# Fitting a minibinder to ErpA

The binder covers a surface of the iron-sulfur cluster insertion protein ErpA made up of one face of a helix, an exposed strand edge and neighboring loops. It is a 73-residue minibinder whose third strand pairs with that edge.

Target sequence: MNDIKITDIAASHILKLLEKESENNAFRIEVKGGGCSGFQYEFSLTNNVEKSDIEFVHNGAKVIIDDMSINYLKGSVVDYTDTLLESSFKIENPNASSSCGCGVSFTI

Starting binder: SAYRILDMREKRDEKGQPVYVLDLVRRRNPNTEILRQLYFMIEGDRVRVLFEGRVRDFSIREFFRFMYRLLNN

This is the structural model for those sequences.
């Protein structure tokens, strides 16, 4: 497994959310589904890190990914988009484009 | 479990109208809160809400009732 990349903008927003918390110290990304229609991601704030979890740190922002989800996320970039029409975390996942005969598209 | 507002921002749409973005958290277990976003805009006496991939159009009264249930349920 090579790196998960976390952009400066994503790290900054993660820290902003965590600063407003007293109990949670990490941002969790979980793959909830995948296939021809794209991957479904869930984002959460947590204070629980399991031994099997993989931790990535950028600019002090901790990102936690479970050992099942990491298989789907390797090589991905965790970004944050703050445009006129969208203010959300965005996963740029190379694995989402290669799985089925119909292709796997990135979903929001 | 009820949602809690973690952060609120004001943005502008292409017509210069305010769009409000809420970062919401809801307890999943003692150690984890799920993160969601809610967008709303007010046009006259109507409120358009985008939440969990669904667009809803409310009166002002309906919007307050919706928000009350979201934050207290």
């Amino acid at each position: 497994m090579n790196d998960i990349k976390i952009t400066d903008i994503a790290a900054s927003h993660i820290l902003k959310l965590l600063e407003k918390e007293s109990e949670n110290n990490a941002f969790r990304i979980e793959v909830k589904g995948g296939g021809c229609s794209g991957f479904q991601y869930e984002f959460s704030l947590t204070n629980n890190v399991e031994k099997s979890d993989i931790e990535f740190v950028h600019n002090g922002a901790k990102v936690i990914i479970d050992d099942m989800s990491i298989n789907y996320l390797k090589g991905s970039v965790v970004d944050y988009t703050d445009t006129l029409l969208e203010s959300s975390f965005k996963i740029e996942n190379p694995n989402a484009s290669s799985s089925c005969g119909c292709g796997v598209s990135f979903t929001i | 479990s009820a949602y809690r507002i973690l952060d609120m921002r004001e943005k502008r749409d292409e017509k210069g109208q305010p769009v409000y973005v809420l970062d919401l958290v809801r307890r999943r277990n003692p150690n984890t809160e799920i993160l969601r976003q809610l967008y709303f805009m007010i046009e006259g006496d109507r409120v358009r809400v985008l939440f969990e991939g669904r667009v809803r159009d409310f009166s002002i009264r309906e919007f307050f009732r919706f928000m009350y249930r979201l934050l207290n349920n």

Every structure and outcome here is computed rather than measured. Each mutant is made from, and compared with, the baseline, meaning the best design so far. Residues belong to the binder unless marked as the target's.

## The strand edge and its flanks

What is the likely effect of R28E with T32D?

Prediction: A large loss in binding. In strand 2, R28 forms salt bridges with target E30 and E42, whereas glutamate finds no lasting partner. In strand 3, D32 keeps threonine's hydrogen bond to target T46 but loses its packing there. Reversing a charge beside an acidic patch is a plausible cause, though the mutations are not tested separately.

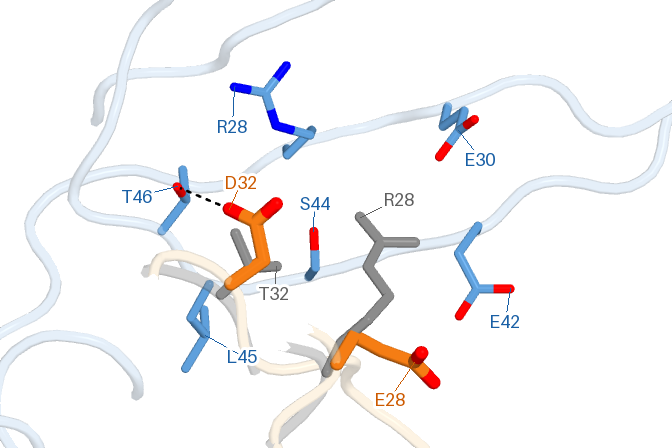
R28E and T32D near target E30, E42 and T46, with old side chains in gray, new ones in orange and target residues in blue. These views use one predicted model apiece and draw its polar contacts as dashes; the discussion ignores those that don't recur across predictions.

Is E33L with Q37S bad news for binding?

Prediction: No, binding is expected to rise. E33 puts a negative charge near target E21. Leucine rests against that residue instead, giving up a hydrogen bond to target N24 but keeping the backbone pairing with target L45. S37 loses glutamine's hydrogen bond to the target S87 backbone, so relief of repulsion at 33 seems the likelier explanation. Both mutations enter the baseline.

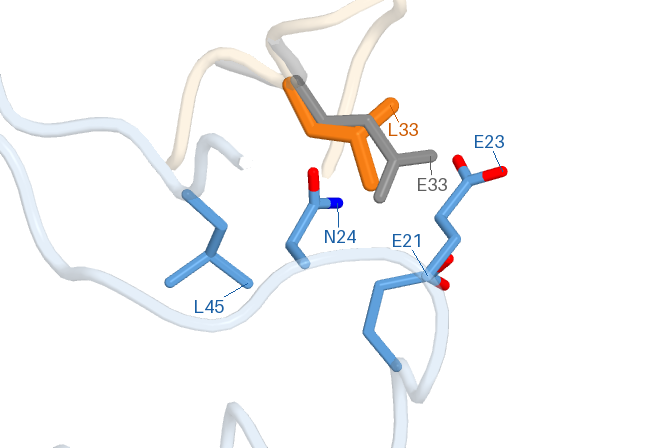
E33L beside target E21, E23, N24 and L45.

Could R9E, D23S and L33F boost affinity for the target?

Prediction: No, they likely reduce it. E9 replaces a like-charge encounter with a salt bridge to target K16, which looks helpful. However, S23 loses aspartate's hydrogen bond to target H13 and most of its contact with target L17, while F33 keeps leucine's partners. The losses at 23, or the ring at 33, may outweigh the new bridge.

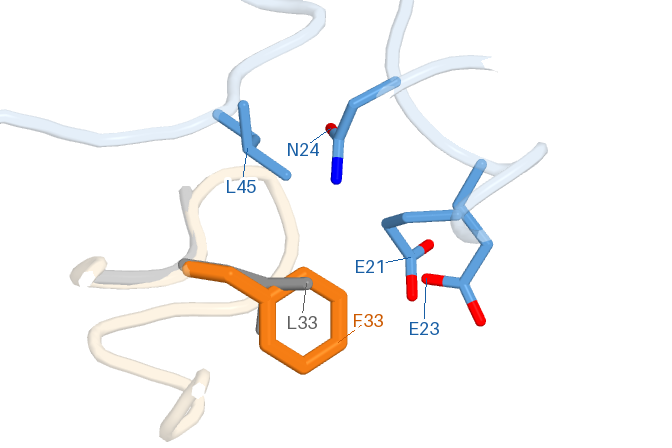
L33F beside target E21, E23, N24 and L45.

What is the likely effect of K11R, L33F and I34L?

Prediction: A loss in binding. R11 keeps the salt bridge to target D82 but drops lysine's contacts with target L84, E86 and S87. F33 adds contact with target N24, and L34 still lies against target E42, but neighboring L35 loses target F89. A poorer fit at either the loop or the strand could be responsible.

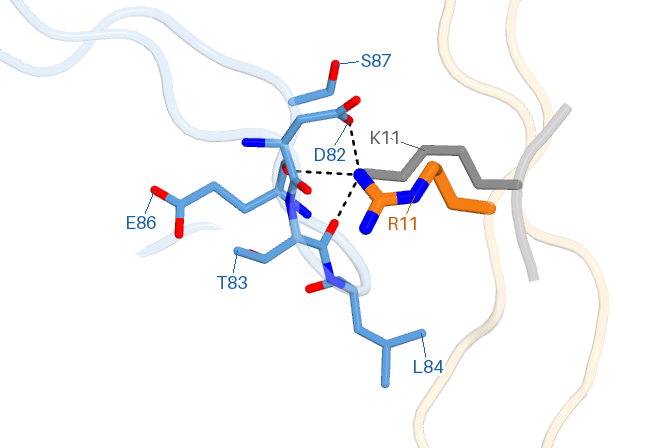
K11R among target D82, T83, L84, E86 and S87.

Is L33Y alone bad news for binding?

Prediction: Yes, modelled binding suffers. Like leucine, tyrosine lies against target E21 and pairs with the backbone of target L45, so the contacts do not explain the drop. Because the mutation stands alone, it does establish a predicted preference for leucine over tyrosine here.

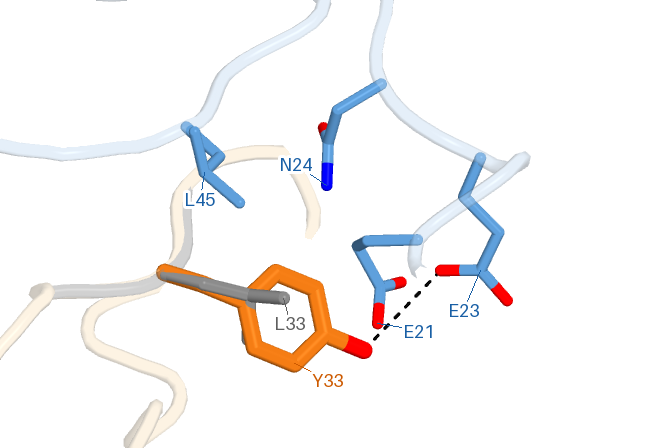
L33Y beside target E21, E23, N24 and L45.

Could L6F, E14K and L33E strengthen binding?

Prediction: No, they likely weaken it greatly. F6 extends its reach to target E21 and L45, and the loop residue K14 meets target L85. But E33 brings negative charge back beside target E21 and E23, and D7 loses its salt bridge to target K16. The added packing apparently cannot make up for poorer electrostatics.

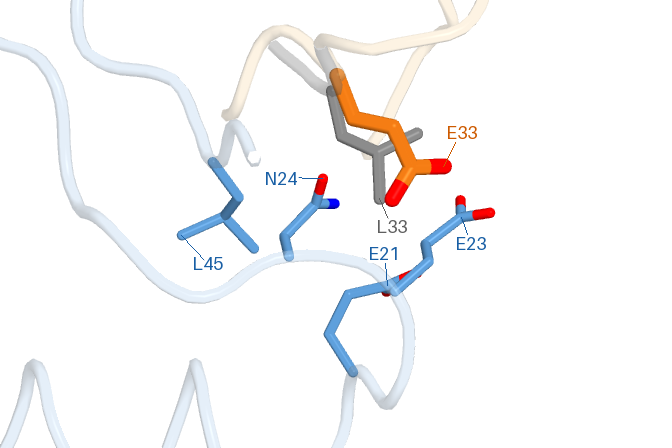
L33E beside target E21, E23, N24 and L45.

## The helix face and the hydrophobic center

What is the likely effect of R4E, R9P and S37A?

Prediction: A large loss in binding. E4 forfeits arginine's salt bridge to target E21, and P9 loses the hydrogen bond to target Y80. Proline also lacks a backbone NH and may distort strand 1. Position 37 only grazes the target with either side chain, which makes the strand 1 mutations the stronger suspects.

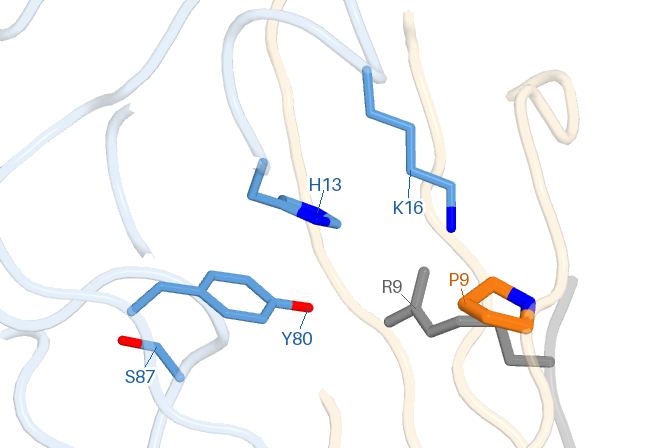
R9P near target H13, K16, Y80 and S87.

Are R28P, T32N and L35E bad news for binding?

Prediction: Yes, binding is expected to suffer badly. The mutant cannot be placed reliably on the target, so only the old contacts offer clues. L35 sits among target L17, F43 and F89, where burying a carboxylate should be costly. Proline also removes the charge that pairs with target E30 and E42, and N32 replaces a partner of target T46.

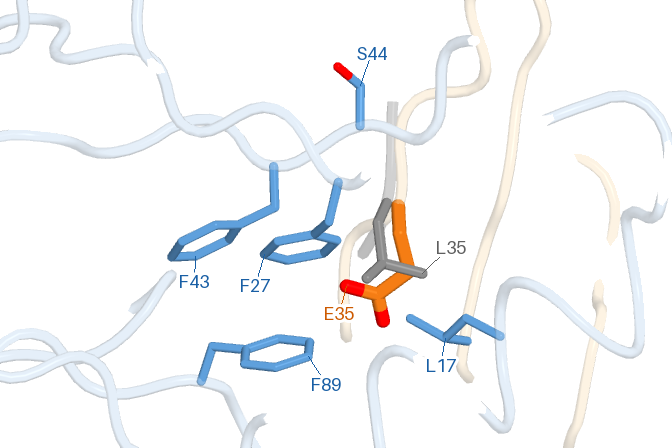
L35E with target L17, F27, F43 and F89.

## The leucine-bearing loop and the rim

Could V21H boost affinity for the target?

Prediction: Yes, it likely does. Valine, in strand 2, touches only target S87. Histidine lies along target L85, E86 and S87 and forms hydrogen bonds to target S87 and the target L84 backbone. A compact polar ring seems well suited to a loop with exposed backbone groups. V21H joins the baseline.

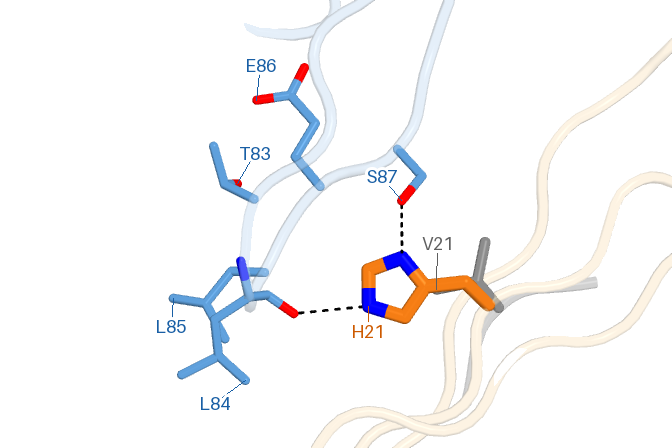
V21H against the target stretch from T83 to S87.

What is the likely effect of N29R, V55E and D57V?

Prediction: No real change in binding. Position 29 in strand 2 and positions 55 and 57 in strand 5 make no persistent target contact before or after. Shifts elsewhere may cancel: V19 gains target L85 while R27 loses its salt bridge to target E23. The mutations are not kept.

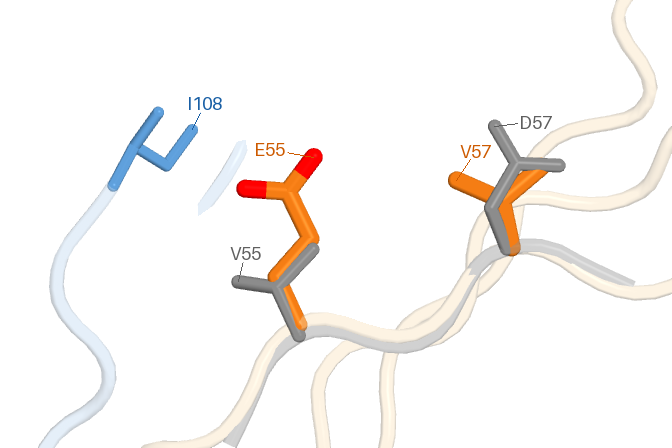
V55E and D57V with target I108.

Is D13K bad news for binding?

Prediction: No, it looks neutral. Aspartate and lysine both lean on target L84 from strand 1, and neither forms a salt bridge with the target, which may be why the charge reversal matters so little. The baseline keeps D13.

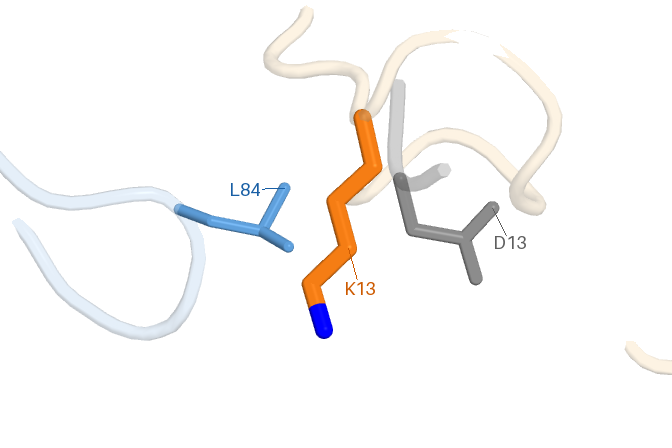
D13K beside target L84.

## Across the sheet and its outskirts

Could L6Y with R28Y tighten binding?

Prediction: No, binding likely falls sharply. Y6 keeps target L17 but loses target K20, and Y28 gives up the salt bridges to target E30 and E42. The binder shifts, and D7 parts from target K16 and K20. Losing charge pairs at separate sites plausibly unsettles the whole sheet.

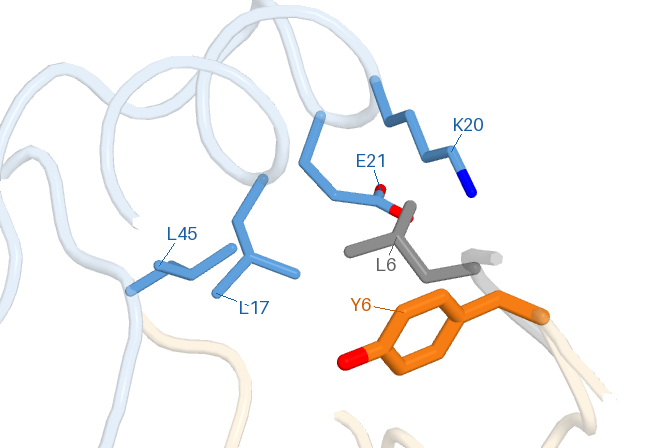
L6Y near target L17, K20, E21 and L45.

What is the likely effect of K15R with L71F?

Prediction: Binding stays about level. Position 15 is in a loop and 71 is in the binder's helix, and neither engages the target steadily in either form. The baseline is unchanged.

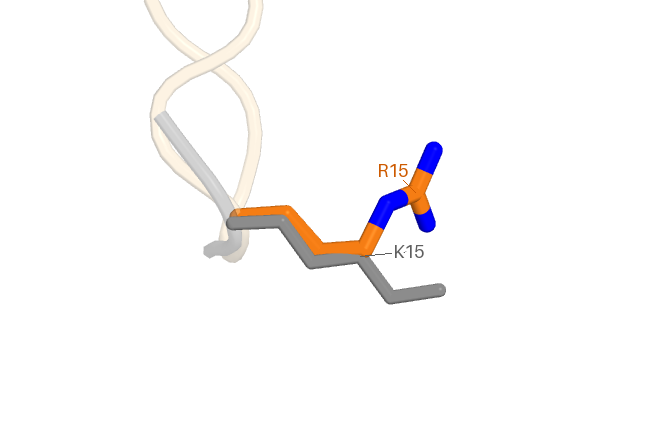
K15R, with no target residue close enough to draw.

Are D23K, R27S and R36M bad news for binding?

Prediction: Yes, computed binding drops steeply. In the baseline, D23 hydrogen-bonds to target H13, while R27 and R36 form salt bridges with target E23 and E42, respectively. Removing these pairings could explain the drop, but the mutant's placement is too uncertain to assign new contacts.

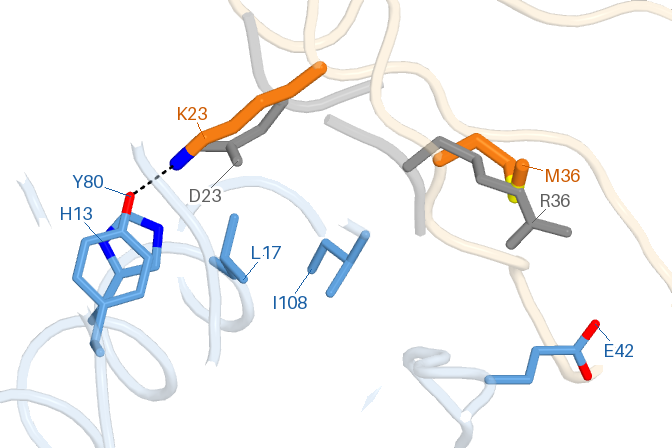
D23K and R36M with target H13, L17, E42 and Y80.

Could H21W, T32N and M41W improve affinity?

Prediction: No, they likely reduce it greatly. W21 still touches target E86 and S87 but loses histidine's hydrogen bonds. N32 bonds to target S44 instead of T46, and W41 lacks even methionine's glancing contact with target L85. Bulk appears a poor substitute for well-placed polar groups, although no single mutation can be blamed.

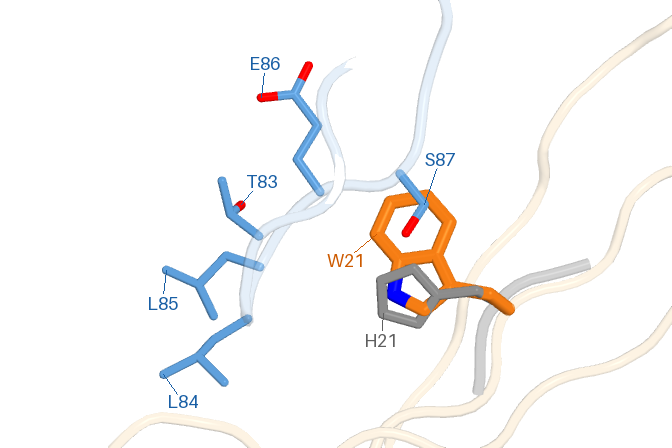
H21W against the target stretch from T83 to S87.

What is the likely effect of R4N with L6Y?

Prediction: A large loss in binding. N4 loses the salt bridge to target E21. Y6 keeps leucine's partners and adds a hydrogen bond to the target L17 backbone, yet D7 separates from target K16. That bridge disappears in every mutant with an aromatic residue at 6, suggesting that a ring disturbs the fit along the helix, though it is never tested alone.

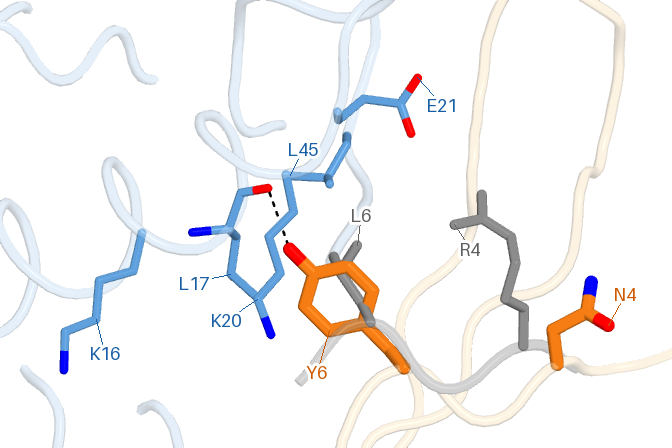
R4N and L6Y near target K16, L17, K20 and E21.

With H21 now in the baseline, is L33Y bad news for binding?

Prediction: Yes, and this time the expected loss is large. Contact with target E21 and backbone pairing with target L45 both persist, again leaving the result unexplained. The rigid ring may simply fit less well than leucine.

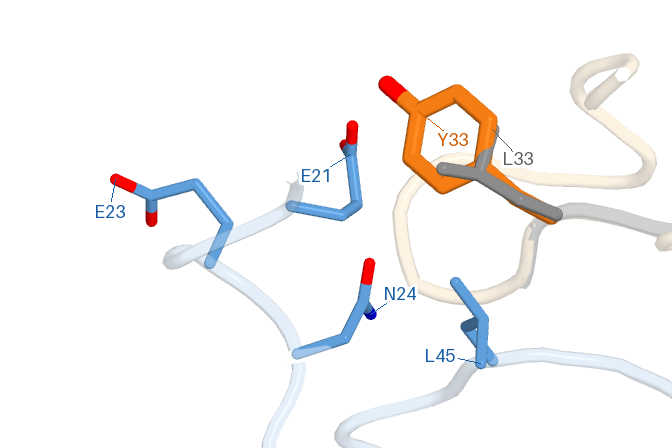
L33Y with target E21, E23, N24 and L45.

## Around target L85

Could Q17R, Y39G and V55E boost affinity for the target?

Prediction: Yes, they likely do. G39 gives up tyrosine's contacts with target E86 and S87, and H21 loses its hydrogen bond to target S87. In exchange, E55 and V19 settle against target L85, S37 meets target S88, and R9 bonds to target S87. Position 17 stays out of contact. Since E55 makes no such contact in the earlier mutant that retains Y39, removing the ring may let the target loop nestle against the sheet. All three mutations enter the baseline.

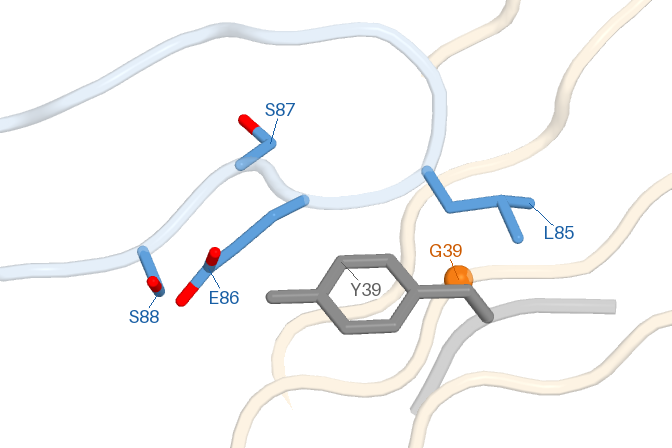
Y39G beside target L85, E86, S87 and S88.

What is the likely effect of R9Y, V19E and R48Y?

Prediction: A loss in binding. Y9 meets target H13 and keeps the hydrogen bond to target Y80, but loses the one to target S87. E19 trades packing against target L85 for a bond to its backbone, and Y48 only brushes that leucine, which arginine contacts more fully. Poorer cover for this hydrophobic side chain may contribute, as may H21's lost bond to target L84.

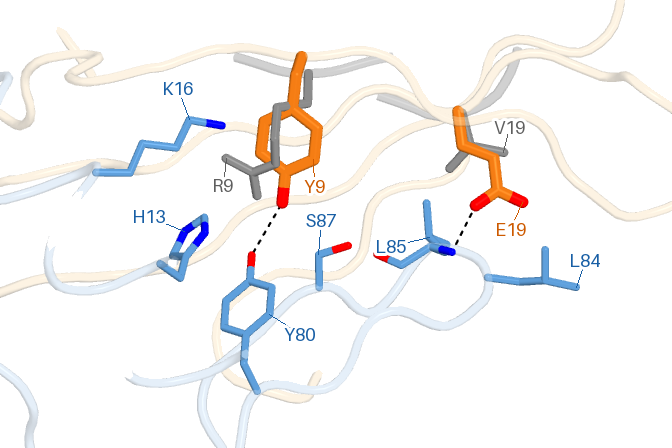
R9Y and V19E near target H13, Y80, L84, L85 and S87.

## The whole interface

The best design carries Q17R, V21H, E33L, Q37S, Y39G and V55E. It is predicted to bind far better than the start, and its interface is modelled with confidence.

Final binder: SAYRILDMREKRDEKGRPVYHLDLVRRRNPNTLILRSLGFMIEGDRVRVLFEGRERDFSIREFFRFMYRLLNN

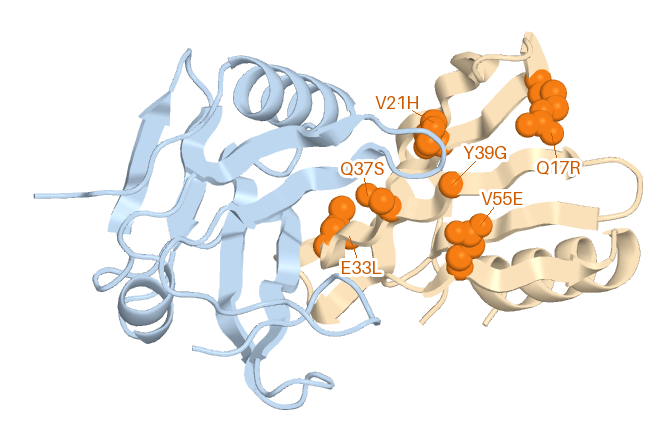
The final complex, with the target in pale blue, the binder in pale orange and side chains that differ from the start as orange spheres.

At the center, the predictions favor strand pairing supported by aliphatic side chains. L33 and L35 pair with the backbones of target L45 and F43, L35 sits among target L17, F27, F43 and F89, and L6 covers the helix at target L17 and K20.

Around that center, they favor complementary charges and polar groups: R4 for target E21, D7 for target K16 and K20, R28 for target E30 and E42, R36 for target E42, D23 for target H13, and T32 for target T46. Support comes from modelled contacts and combined mutations, so the weight of each remains uncertain.

Along target L84 to S87, they favor histidine at 21, lysine at 11 reaching toward nearby target D82, and side chains such as V19 that cover target L85, perhaps helped by a small residue at 39. Positions 13, 15, 29, 57 and 71 tolerate the changes tried.

The predictions disfavor tyrosine at 33. Less directly, they also argue against glutamate or phenylalanine there, aromatic rings at 6, tryptophan at 21, a negative charge at 35, proline in the contacting strands, and removal of the arginines that face the target's glutamates.